The antibody Fv covered a mostly helical patch on ClpS, the ATP-dependent Clp protease adapter protein, where a loop runs into a helix and exposed hydrophobic side chains lie among hydrogen-bonding groups. Binding was never measured, and every structure and outcome here is a computed prediction.

Target sequence: MSESSMPSPAESPVEAPTSGWQTVVHNDPVNLMTYVQWVFESYFGMDPGTAFKKMMQVHHNGRAVVSAGQREQMEKDAQALHAYGLWATIEEEAR

Starting Fv: VH: QVQLVQSGAEVKKPGASVKVSCKAFGYTFTRSFIHWVRQAPGQGLEWVGWIRAKNGITNYAQKFQGRVTMTRDTSISTAYMELSRLRSDDTAVYYCARSIGWYDELDIWGQGTMVTVSS VL: DIQMTQSPSSVSASVGDRVTIACRASESIYSLVNWYQQRPGKAPQLLIYAASKLHSGVPSRFSGSGSGTDFTLTINSLQPEDFATYYCQQSRKLPLTFGGGTKLEIK

Folding the sequences together gives this model.
């Protein structure tokens, strides 16, 4: 696992998760609910219920985590979402 | 003033195609989705589909899949709907309508384009 | 597809009356319903969005309510210009679907 930026081990070694990155979609006033939901279904393969729930999180909370994994994949996901016209960023997972 | 202006009425024979235009004025066209909604004489409203003006991505009601094509030209702020293999039950007024709000609300409508399909 | 059932299909009422139009969805649409007014020979116009939010410029005598599957449009103190057909539309999922319409006739 890639942990070049990981802190030194504690007294009792614990393996950190290997890829603590997330892709986050942010609320964007120019996109429709049905478009955002369609993108989640089409790109991520989310079932309609999950896509709707994530879309509502974007609307109500201003943001939603839509994928998690290794940084390179999260960057690819964010780039794909930008191509669909969504506002997306990546960030490390909270600990 | 925000408005959508549609092309004029069309009379077509069965089997032909029709292409209706919808030109946007008074707002940034690429910030919107353009929906197409039709209304047969004396009937209710039927959604045909939408197009995202900025990137051209479309979604069509299944009933029209394979017969409808929605496009746009961002340089002239114009959306188009083409319906092929026309039949008499395609006779209707075709509206374009924009949505820019989150809830798919159609806040500005074109004046409508009557398409009559008869032999 | 989500079916939207409107009732009544027509109603006659007097100026000053309170009129209520119902719309029922075939499955839960939360509050994701929009309402339109269509005067004869004209394009529809947005009245209410997200079940209860009044569109800019729409008179306050119009209101909407409901959630889940059952929604209403209410016109308080009916005016002569309210003669029109009214449609609900769901935005929960594609394809967008409309109710069959309610024709309001003013006596």
């Amino acid at each position: 696992m890639s942990e070049s930026s990981m802190p030194s081990p504690a007294e009792s070694p614990v393996e950190a998760p290997t890829s603590g990155w997330q892709t986050v979609v942010h609320n964007d006033p120019v996109n429709l609910m049905t478009y955002v939901q369609w993108v989640f279904e089409s790109y991520f393969g989310m079932d309609p219920g999950t896509a709707f729930k994530k879309m509502m999180q974007v609307h109500h909370n201003g943001r939603a985590v839509v994928s998690a994994g290794q940084r390179e994949q999260m960057e690819k996901d964010a780039q794909a979402l930008h191509a669909y016209g969504l506002w997306a960023t990546i960030e490390e997972e909270a600990r | 003033q925000v408005q959508l202006v549609q092309s004029g009425a069309e009379v077509k024979k069965p089997g032909a195609s029709v292409k209706v235009s919808c030109k946007a004025f008074g707002y940034t066209f690429t910030r919107s989705f353009i929906h197409w909604v039709r209304q047969a004489p004396g009937q209710g409203l039927e959604w045909v589909g939408w197009i995202r003006a900025k990137n051209g991505i479309t979604n069509y009601a299944q009933k029209f899949q394979g017969r409808v094509t929605m496009t746009r030209d961002t340089s002239i702020s114009t959306a188009y709907m083409e319906l092929s293999r026309l039949r008499s039950d395609d006779t209707a007024v075709y509206y374009c309508a924009r949505s820019i709000g989150w809830y798919d609300e159609l806040d500005i409508w074109g004046q409508g384009t009557m398409v009559t399909v008869s032999s | 597809d989500i079916q939207m059932t409107q009732s009544p299909s027509s109603v006659s009422a007097s100026v000053g009356d309170r009129v209520t139009i119902a719309c029922r969805a075939s499955e839960s649409i939360y509050s994701l319903v929009n309402w339109y007014q269509q005067r004869p020979g004209k394009a529809p116009q947005l009245l209410i969005y997200a079940a209860s939010k009044l569109h800019s410029g729409v008179p306050s005598r119009f209101s909407g309510s409901g959630s889940g599957t059952d929604f209403t449009l209410t016109i308080n103190s009916l005016q002569p210009e309210d003669f029109a057909t009214y449609y609900c539309q769901q935005s929960r999922k594609l394809p967008l679907t409309f109710g069959g319409g309610t024709k309001l006739e003013i006596k």

Residues are numbered sequentially along each chain, without an antibody numbering scheme. In the starting model, CDR-H3 lay against target L32, M33, T34 and H59, while CDR-H1 and CDR-H2 gathered around target Y35. The light chain covered target M33, T34 and F52.

In round 1, the binder with heavy-chain D104I was predicted to be a far weaker hit than the starting design. The CDR-H3 aspartate had rested against target L32 and T34, hydrogen bonding to both the backbone and the side chain of T34. Isoleucine cannot make those bonds and branches close to its own backbone, either of which may have mattered. The variant could not be placed reliably on the target.

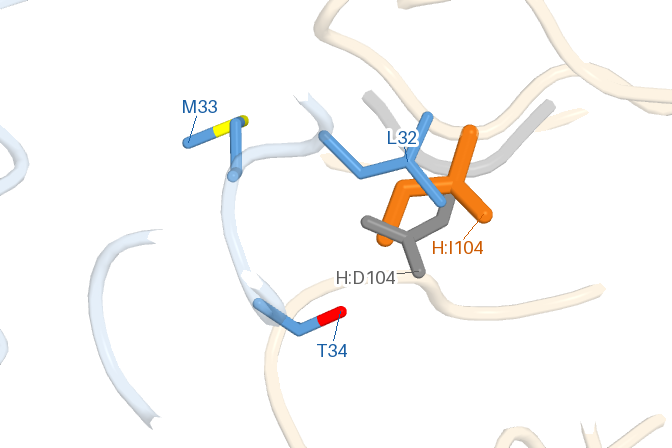
Heavy-chain D104I beside target L32, M33 and T34, with the old side chain in gray, the new one in orange and target residues in blue. The close-ups each come from a single predicted structure, whose polar contacts are dashed; the discussion ignores those that don't recur across predictions.

The heavy-chain Y103L variant of round 2 roughly kept its predicted affinity. The tyrosine had leaned on target M33 and hydrogen bonded to H59, whereas leucine only grazed M33. Neighboring heavy-chain W102 also lost its contact with target L32. The tyrosine's contacts thus seemed dispensable in this setting, but the swap was not kept.

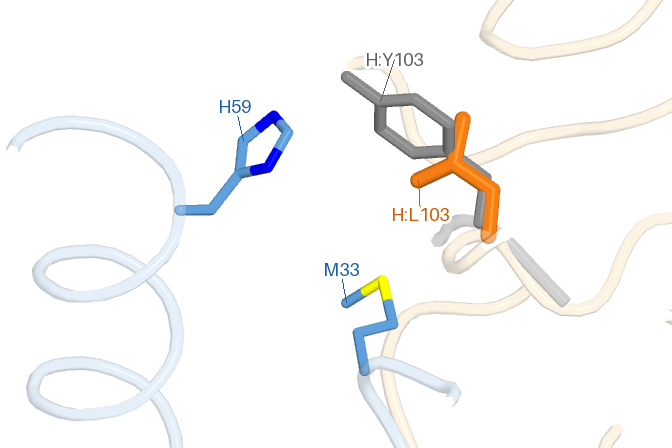
Heavy-chain Y103L with target M33 and H59.

Given heavy-chain N55R in round 3, the binder was expected to bind the target worse. The CDR-H2 asparagine had hydrogen bonded to target Y35 and the backbone of Y84. The longer arginine reached the backbone of target H82 instead, and heavy-chain W50 lost its bond to target T34. The new bond apparently did not make up for those given up.

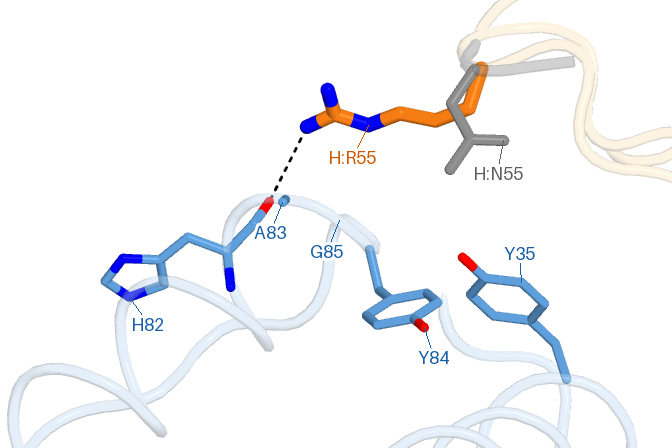
Heavy-chain N55R among target Y35, H82 and Y84.

Against the starting design, heavy-chain W102P won on predicted binding in round 4 and became the best design so far. The CDR-H3 tryptophan had spread over target L32, M33, V36, M55 and H59, with a hydrogen bond to H59. Proline retained the packing and the backbone-to-backbone bond with target M33, and heavy-chain W50 gained contact with target L32. Proline restricts backbone motion, so it may have steadied that bond, or the bulky indole may have fitted less well than its contacts suggested.

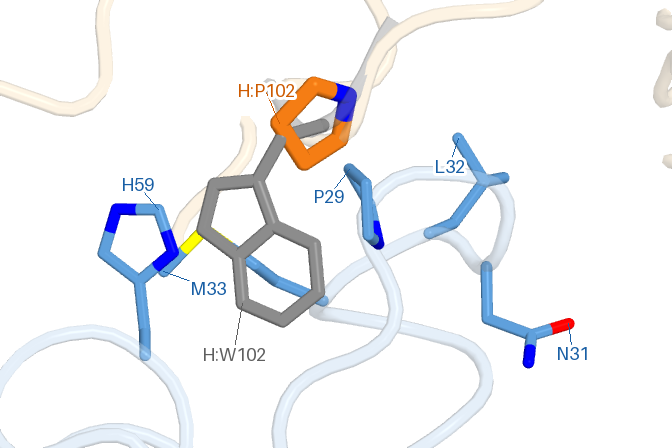
Heavy-chain W102P near target L32, M33 and H59, with the old binder laid onto the new pose.

Round 5, heavy-chain W50H/I57T: a far worse binder in the model. In CDR-H2, histidine only brushed target L32 and Y35, which tryptophan had covered, and threonine kept isoleucine's contacts with target Y35 and W38 but lost Y84. Heavy-chain N59 picked up packing and a hydrogen bond with target W38. Both swaps put smaller, more polar groups against a hydrophobic surface, a plausible cause, though their effects were not separated.

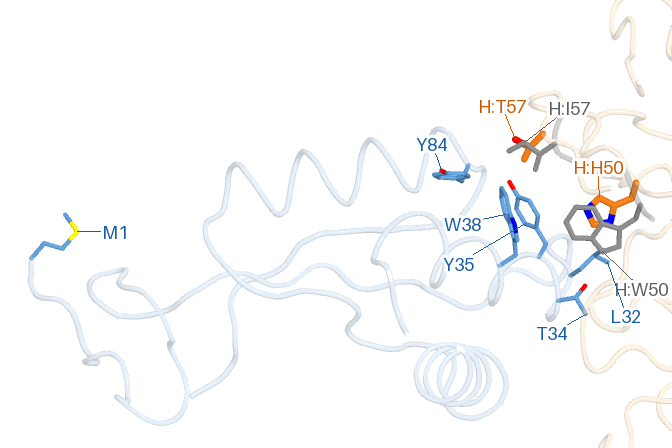
Heavy-chain W50H/I57T facing target L32, Y35, W38 and Y84.

Round 6 checked light-chain S31D/R92A in silico, and it looked like a wash. Position 31 in CDR-L1 had no lasting target contact either way. In CDR-L3, alanine still met target F52, as arginine had, and its backbone bonded to target Q37. Light-chain Y30 and K93 gained contacts with target M56 and F52, respectively. The long arginine seemed unnecessary, yet the added contacts brought no net gain, and the pair was set aside.

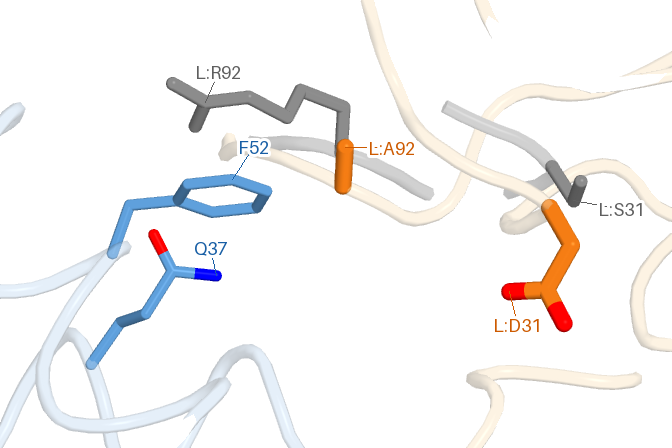
Light-chain S31D/R92A with target Q37 and F52.

In round 7, the binder with heavy-chain D104G and light-chain L32V was modelled as a comparable hit to the best design so far. Glycine gave up the hydrogen bond to target T34 and only skimmed target L32. The CDR-L1 valine lost target F52 and scarcely reached M33. Neither swap was kept, but the tie suggested that the aspartate's bond was not essential, and that isoleucine's shape or hydrophobic bulk had been the trouble in round 1.

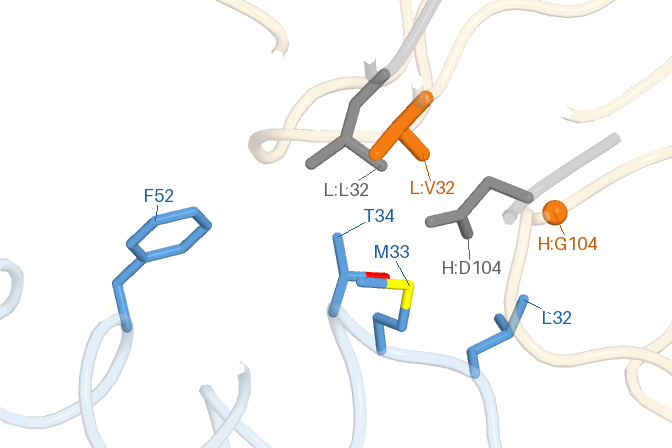
Heavy-chain D104G and light-chain L32V with target L32, M33, T34 and F52.

The heavy-chain R31L/N55M variant of round 8 lost predicted affinity. In CDR-H1, arginine had only brushed target V30, and leucine made no stable contact. Methionine at 55 traded the hydrogen bond to target Y35 for contact with G85, while heavy-chain R52 gained a bond to the backbone of target Y84. Losing the Y35 bond echoed round 3, although the swap at 31 may have contributed.

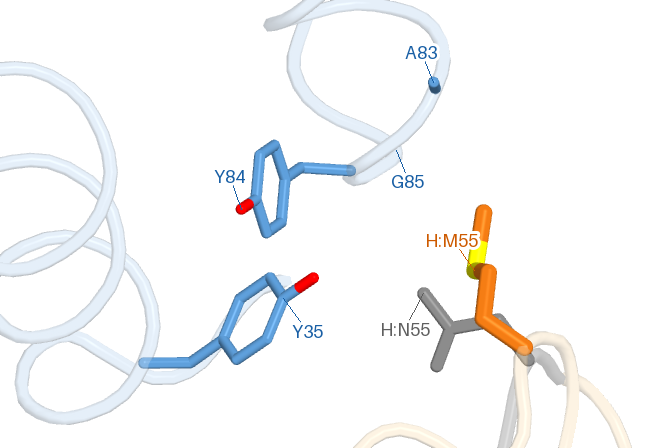
Heavy-chain N55M near target Y35, Y84 and G85.

With heavy-chain I100Y in round 9, the binder was expected to bind far worse. The CDR-H3 isoleucine had made only glancing contact with target P29 and V30, and the variant had no dependable placement. Such light contacts did not explain the size of the drop; perhaps the ring disturbed the shape of CDR-H3.

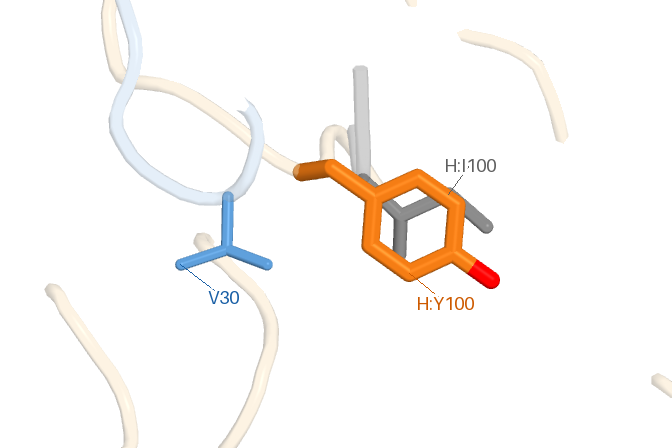
Heavy-chain I100Y near target V30, with the variant laid onto the earlier design's pose.

Against the best design so far, heavy-chain K54A with light-chain K93R won on computed binding in round 10, and both were carried forward. Neither position, in CDR-H2 and CDR-L3 respectively, held a steady target contact before or after. The one addition was heavy-chain F33 settling against target N31. The benefit was presumably indirect and could not be assigned to either swap.

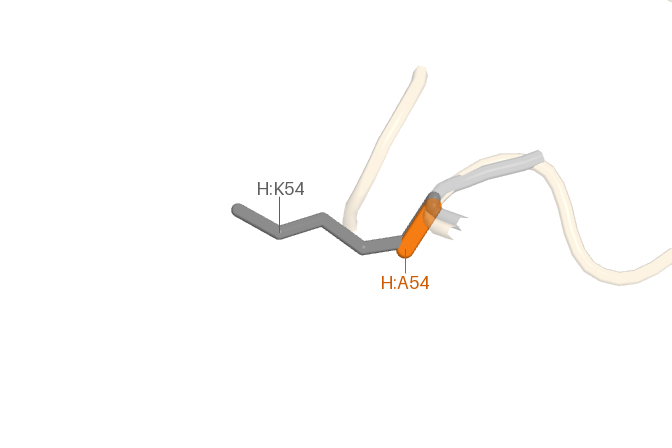
Heavy-chain K54A, with no target residue close enough to be drawn.

Round 11, heavy-chain G101Y/Y103N: a far worse predicted binder. The CDR-H3 glycine had lain lightly against target P29 and L32, and the tyrosine at 103 had contacted target M33 and bonded to H59. The model found no convincing fit for the variant. Since leucine had been tolerated at 103, crowding by a ring at 101 seemed the likelier cause, though asparagine could not be cleared.

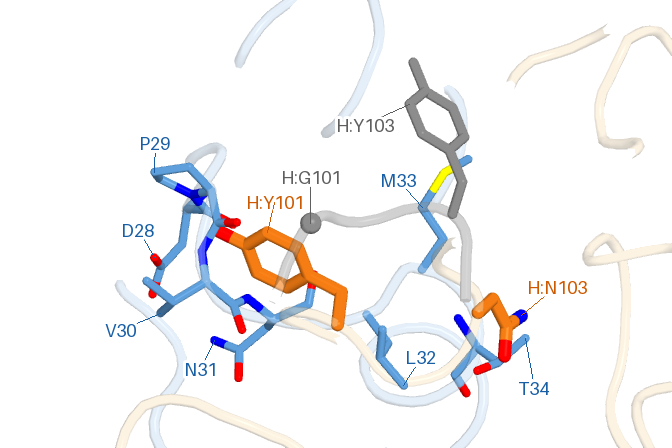
Heavy-chain G101Y/Y103N along target D28 to T34, with the variant laid onto the earlier design's pose.

Checked in silico in round 12, light-chain S91Q looked like a large downgrade. The small CDR-L3 serine had just reached target T34, and with glutamine the binding arrangement became uncertain. There was little contact to lose, so a lack of room for the longer side chain was a possible explanation.

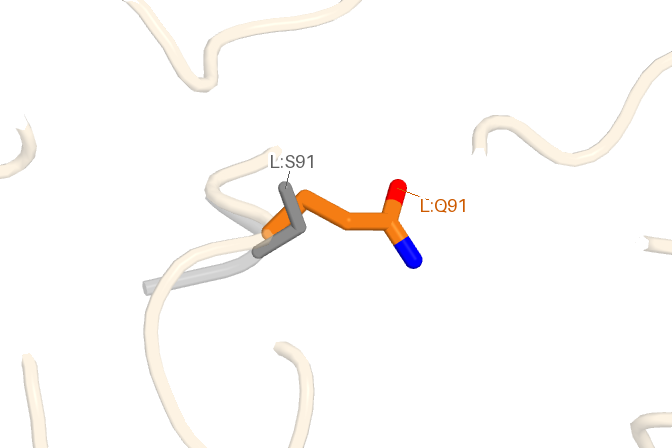
Light-chain S91Q laid onto the earlier design's pose, with no target residue close enough to be drawn.

In round 13, the binder with heavy-chain F33M/D104T was predicted to be a far weaker hit than the best design so far. The CDR-H1 phenylalanine had covered target N31, L32 and Y35, and the aspartate had met target L32 and bonded to T34. No reliable complex emerged. Methionine lacks the flat aromatic face, and threonine is beta-branched like the isoleucine of round 1, so either swap could have been responsible.

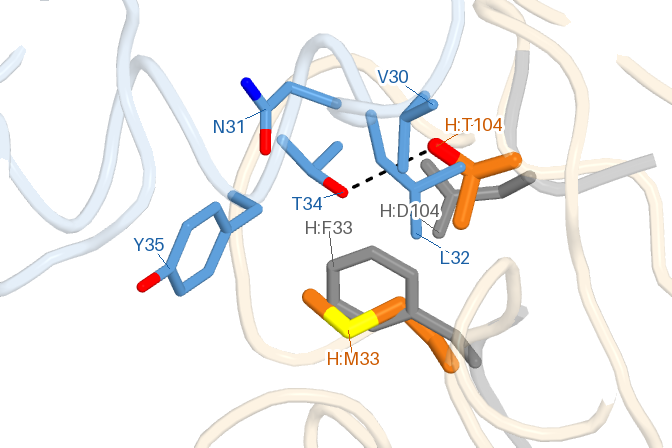
Heavy-chain F33M/D104T with target N31, L32, T34 and Y35.

The light-chain S91Y/R92A variant of round 14 lost a great deal of predicted affinity. Serine had grazed target T34 and arginine had rested on target F52, but the variant's contacts could not be established. Alanine at 92 had been tolerated in round 6, which pointed toward the bulky tyrosine at 91, in line with the glutamine result.

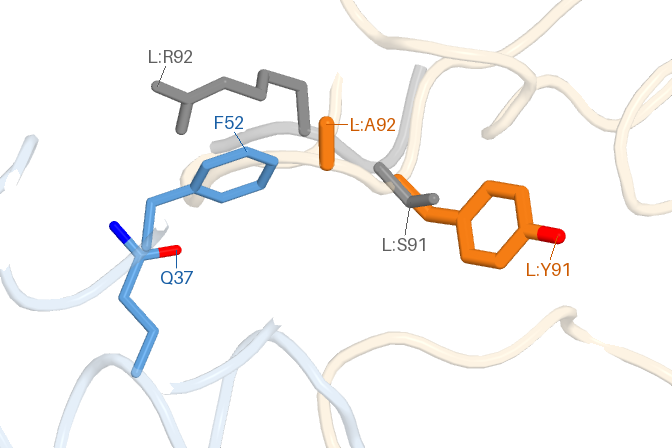
Light-chain S91Y/R92A near target Q37 and F52, with the variant laid onto the earlier design's pose.

Given heavy-chain P102Q/L106M in round 15, the binder was expected to bind the target better, and it became the best design so far. Glutamine lost proline's contact with target H59 but preserved the packing and backbone bond with M33. It also reached the target loop, lying against P29 and hydrogen bonding to N27 and the backbone of D28. An amide can both donate and accept hydrogen bonds, which suits such a polar loop. Position 106 had no steady target contact with either side chain, so glutamine offered the more direct explanation, though methionine may have helped from within the Fv.

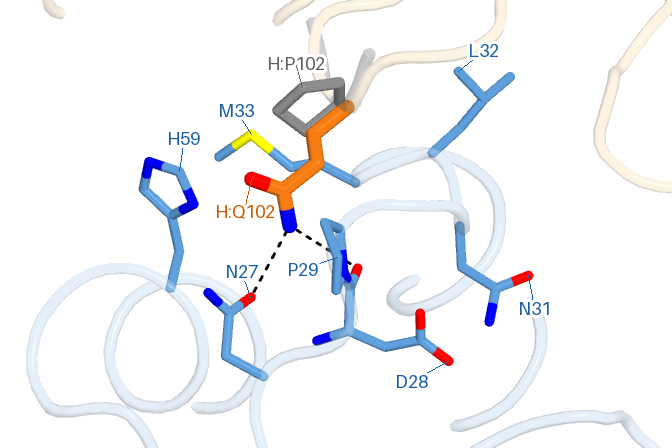
Heavy-chain P102Q among target N27, D28, P29, M33 and H59.

Against that design, heavy-chain I100P/Q102P lost heavily on predicted binding in round 16. The Fv adopted a different pose. Position 100 left target P29 and V30 for a backbone bond to target N61, and position 102 exchanged its hold on the target loop and M33 for contact with H60. Proline at 102 had served before, so the additional proline at 100 may have bent CDR-H3, compounding the loss of glutamine's bonds.

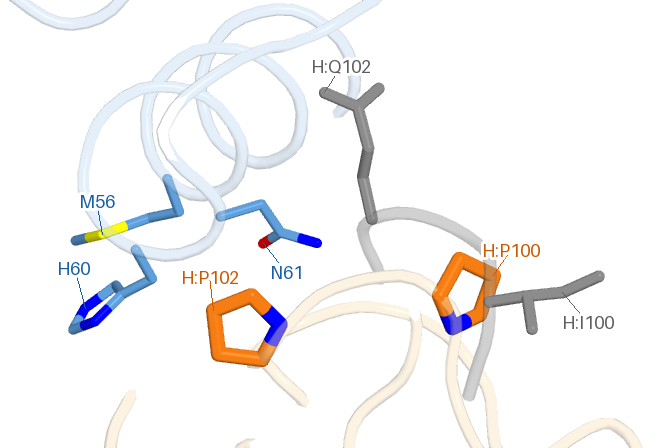
Heavy-chain I100P/Q102P near target M56, H60 and N61, with the old binder laid onto the new pose.

Round 17, heavy-chain N55Y: a worse binder by prediction. Tyrosine lay against target G85 instead of bonding to Y35. Heavy-chain R52 gained packing and a hydrogen bond at the backbone of target G85, while heavy-chain F33 lost target N31. As with arginine and methionine, a larger residue at 55 found other contacts that apparently could not replace asparagine's bond.

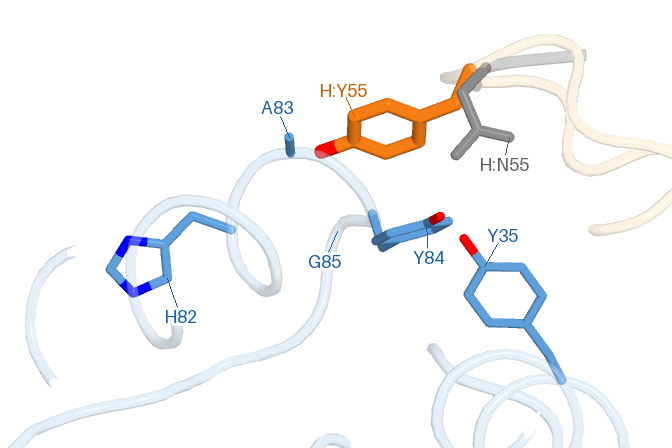
Heavy-chain N55Y beside target Y35, Y84 and G85.

Round 18 checked heavy-chain S99E with light-chain S91L in silico, and the pair looked like a severe downgrade. The CDR-H3 glutamate pressed on target L32, which serine had only skimmed, and leucine added a faint touch of target M33 to that of T34. Heavy-chain Q102 lost its packing against target M33. A charge beside a hydrophobic residue, extra bulk at light-chain 91, or both may have been at fault.

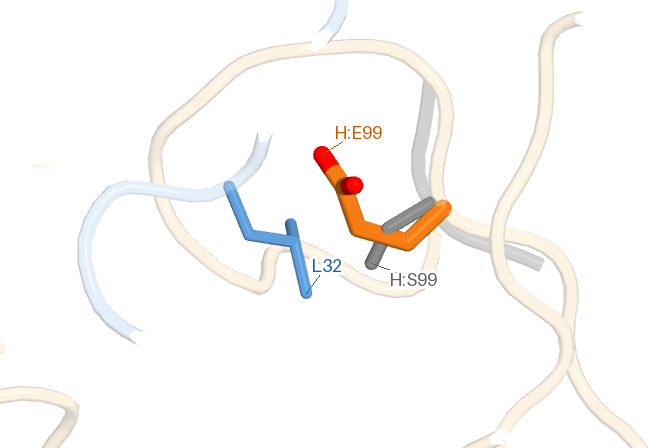
Heavy-chain S99E beside target L32, with the old binder laid onto the new pose.

The best design overall came from round 15 and differed from the start by heavy-chain K54A/W102Q/L106M and light-chain K93R. It was predicted to bind far better than the starting Fv, and its interface was modelled with confidence.

Final Fv: VH: QVQLVQSGAEVKKPGASVKVSCKAFGYTFTRSFIHWVRQAPGQGLEWVGWIRAANGITNYAQKFQGRVTMTRDTSISTAYMELSRLRSDDTAVYYCARSIGQYDEMDIWGQGTMVTVSS VL: DIQMTQSPSSVSASVGDRVTIACRASESIYSLVNWYQQRPGKAPQLLIYAASKLHSGVPSRFSGSGSGTDFTLTINSLQPEDFATYYCQQSRRLPLTFGGGTKLEIK

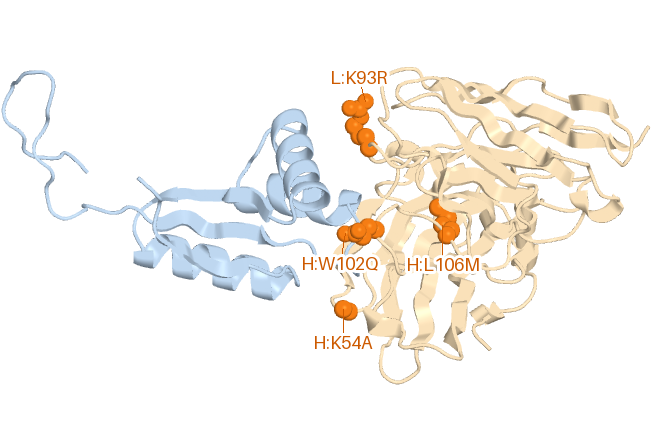
The whole final complex, with the target in pale blue, the binder in pale orange and side chains that differ from the start as orange spheres.

The predictions favored a binder centered on target N31 to Y35. Aromatic heavy-chain F33 and W50 covered target L32 and Y35, and hydrophobic heavy-chain I57 extended that cover to target W38 and Y84, though these were only changed in paired swaps. Heavy-chain R52 bonded to target N31, and heavy-chain 55 did best as a short amide bonding to target Y35. At heavy-chain 102, the favored design combined a backbone bond to target M33 with a glutamine reaching target N27 and D28. Light-chain contacts around target F52 were more forgiving, as was leucine at heavy-chain 103.

The models also favored aspartate or glycine at heavy-chain 104 over beta-branched residues, and serine at light-chain 91 over every larger residue tried. They argued against longer side chains at heavy-chain 55 and tyrosine at heavy-chain 100. On the less certain evidence of paired swaps, they also disfavored glutamate at heavy-chain 99, proline at 100 and tyrosine at 101, positions that hardly touched the target but may have shaped the loop that did.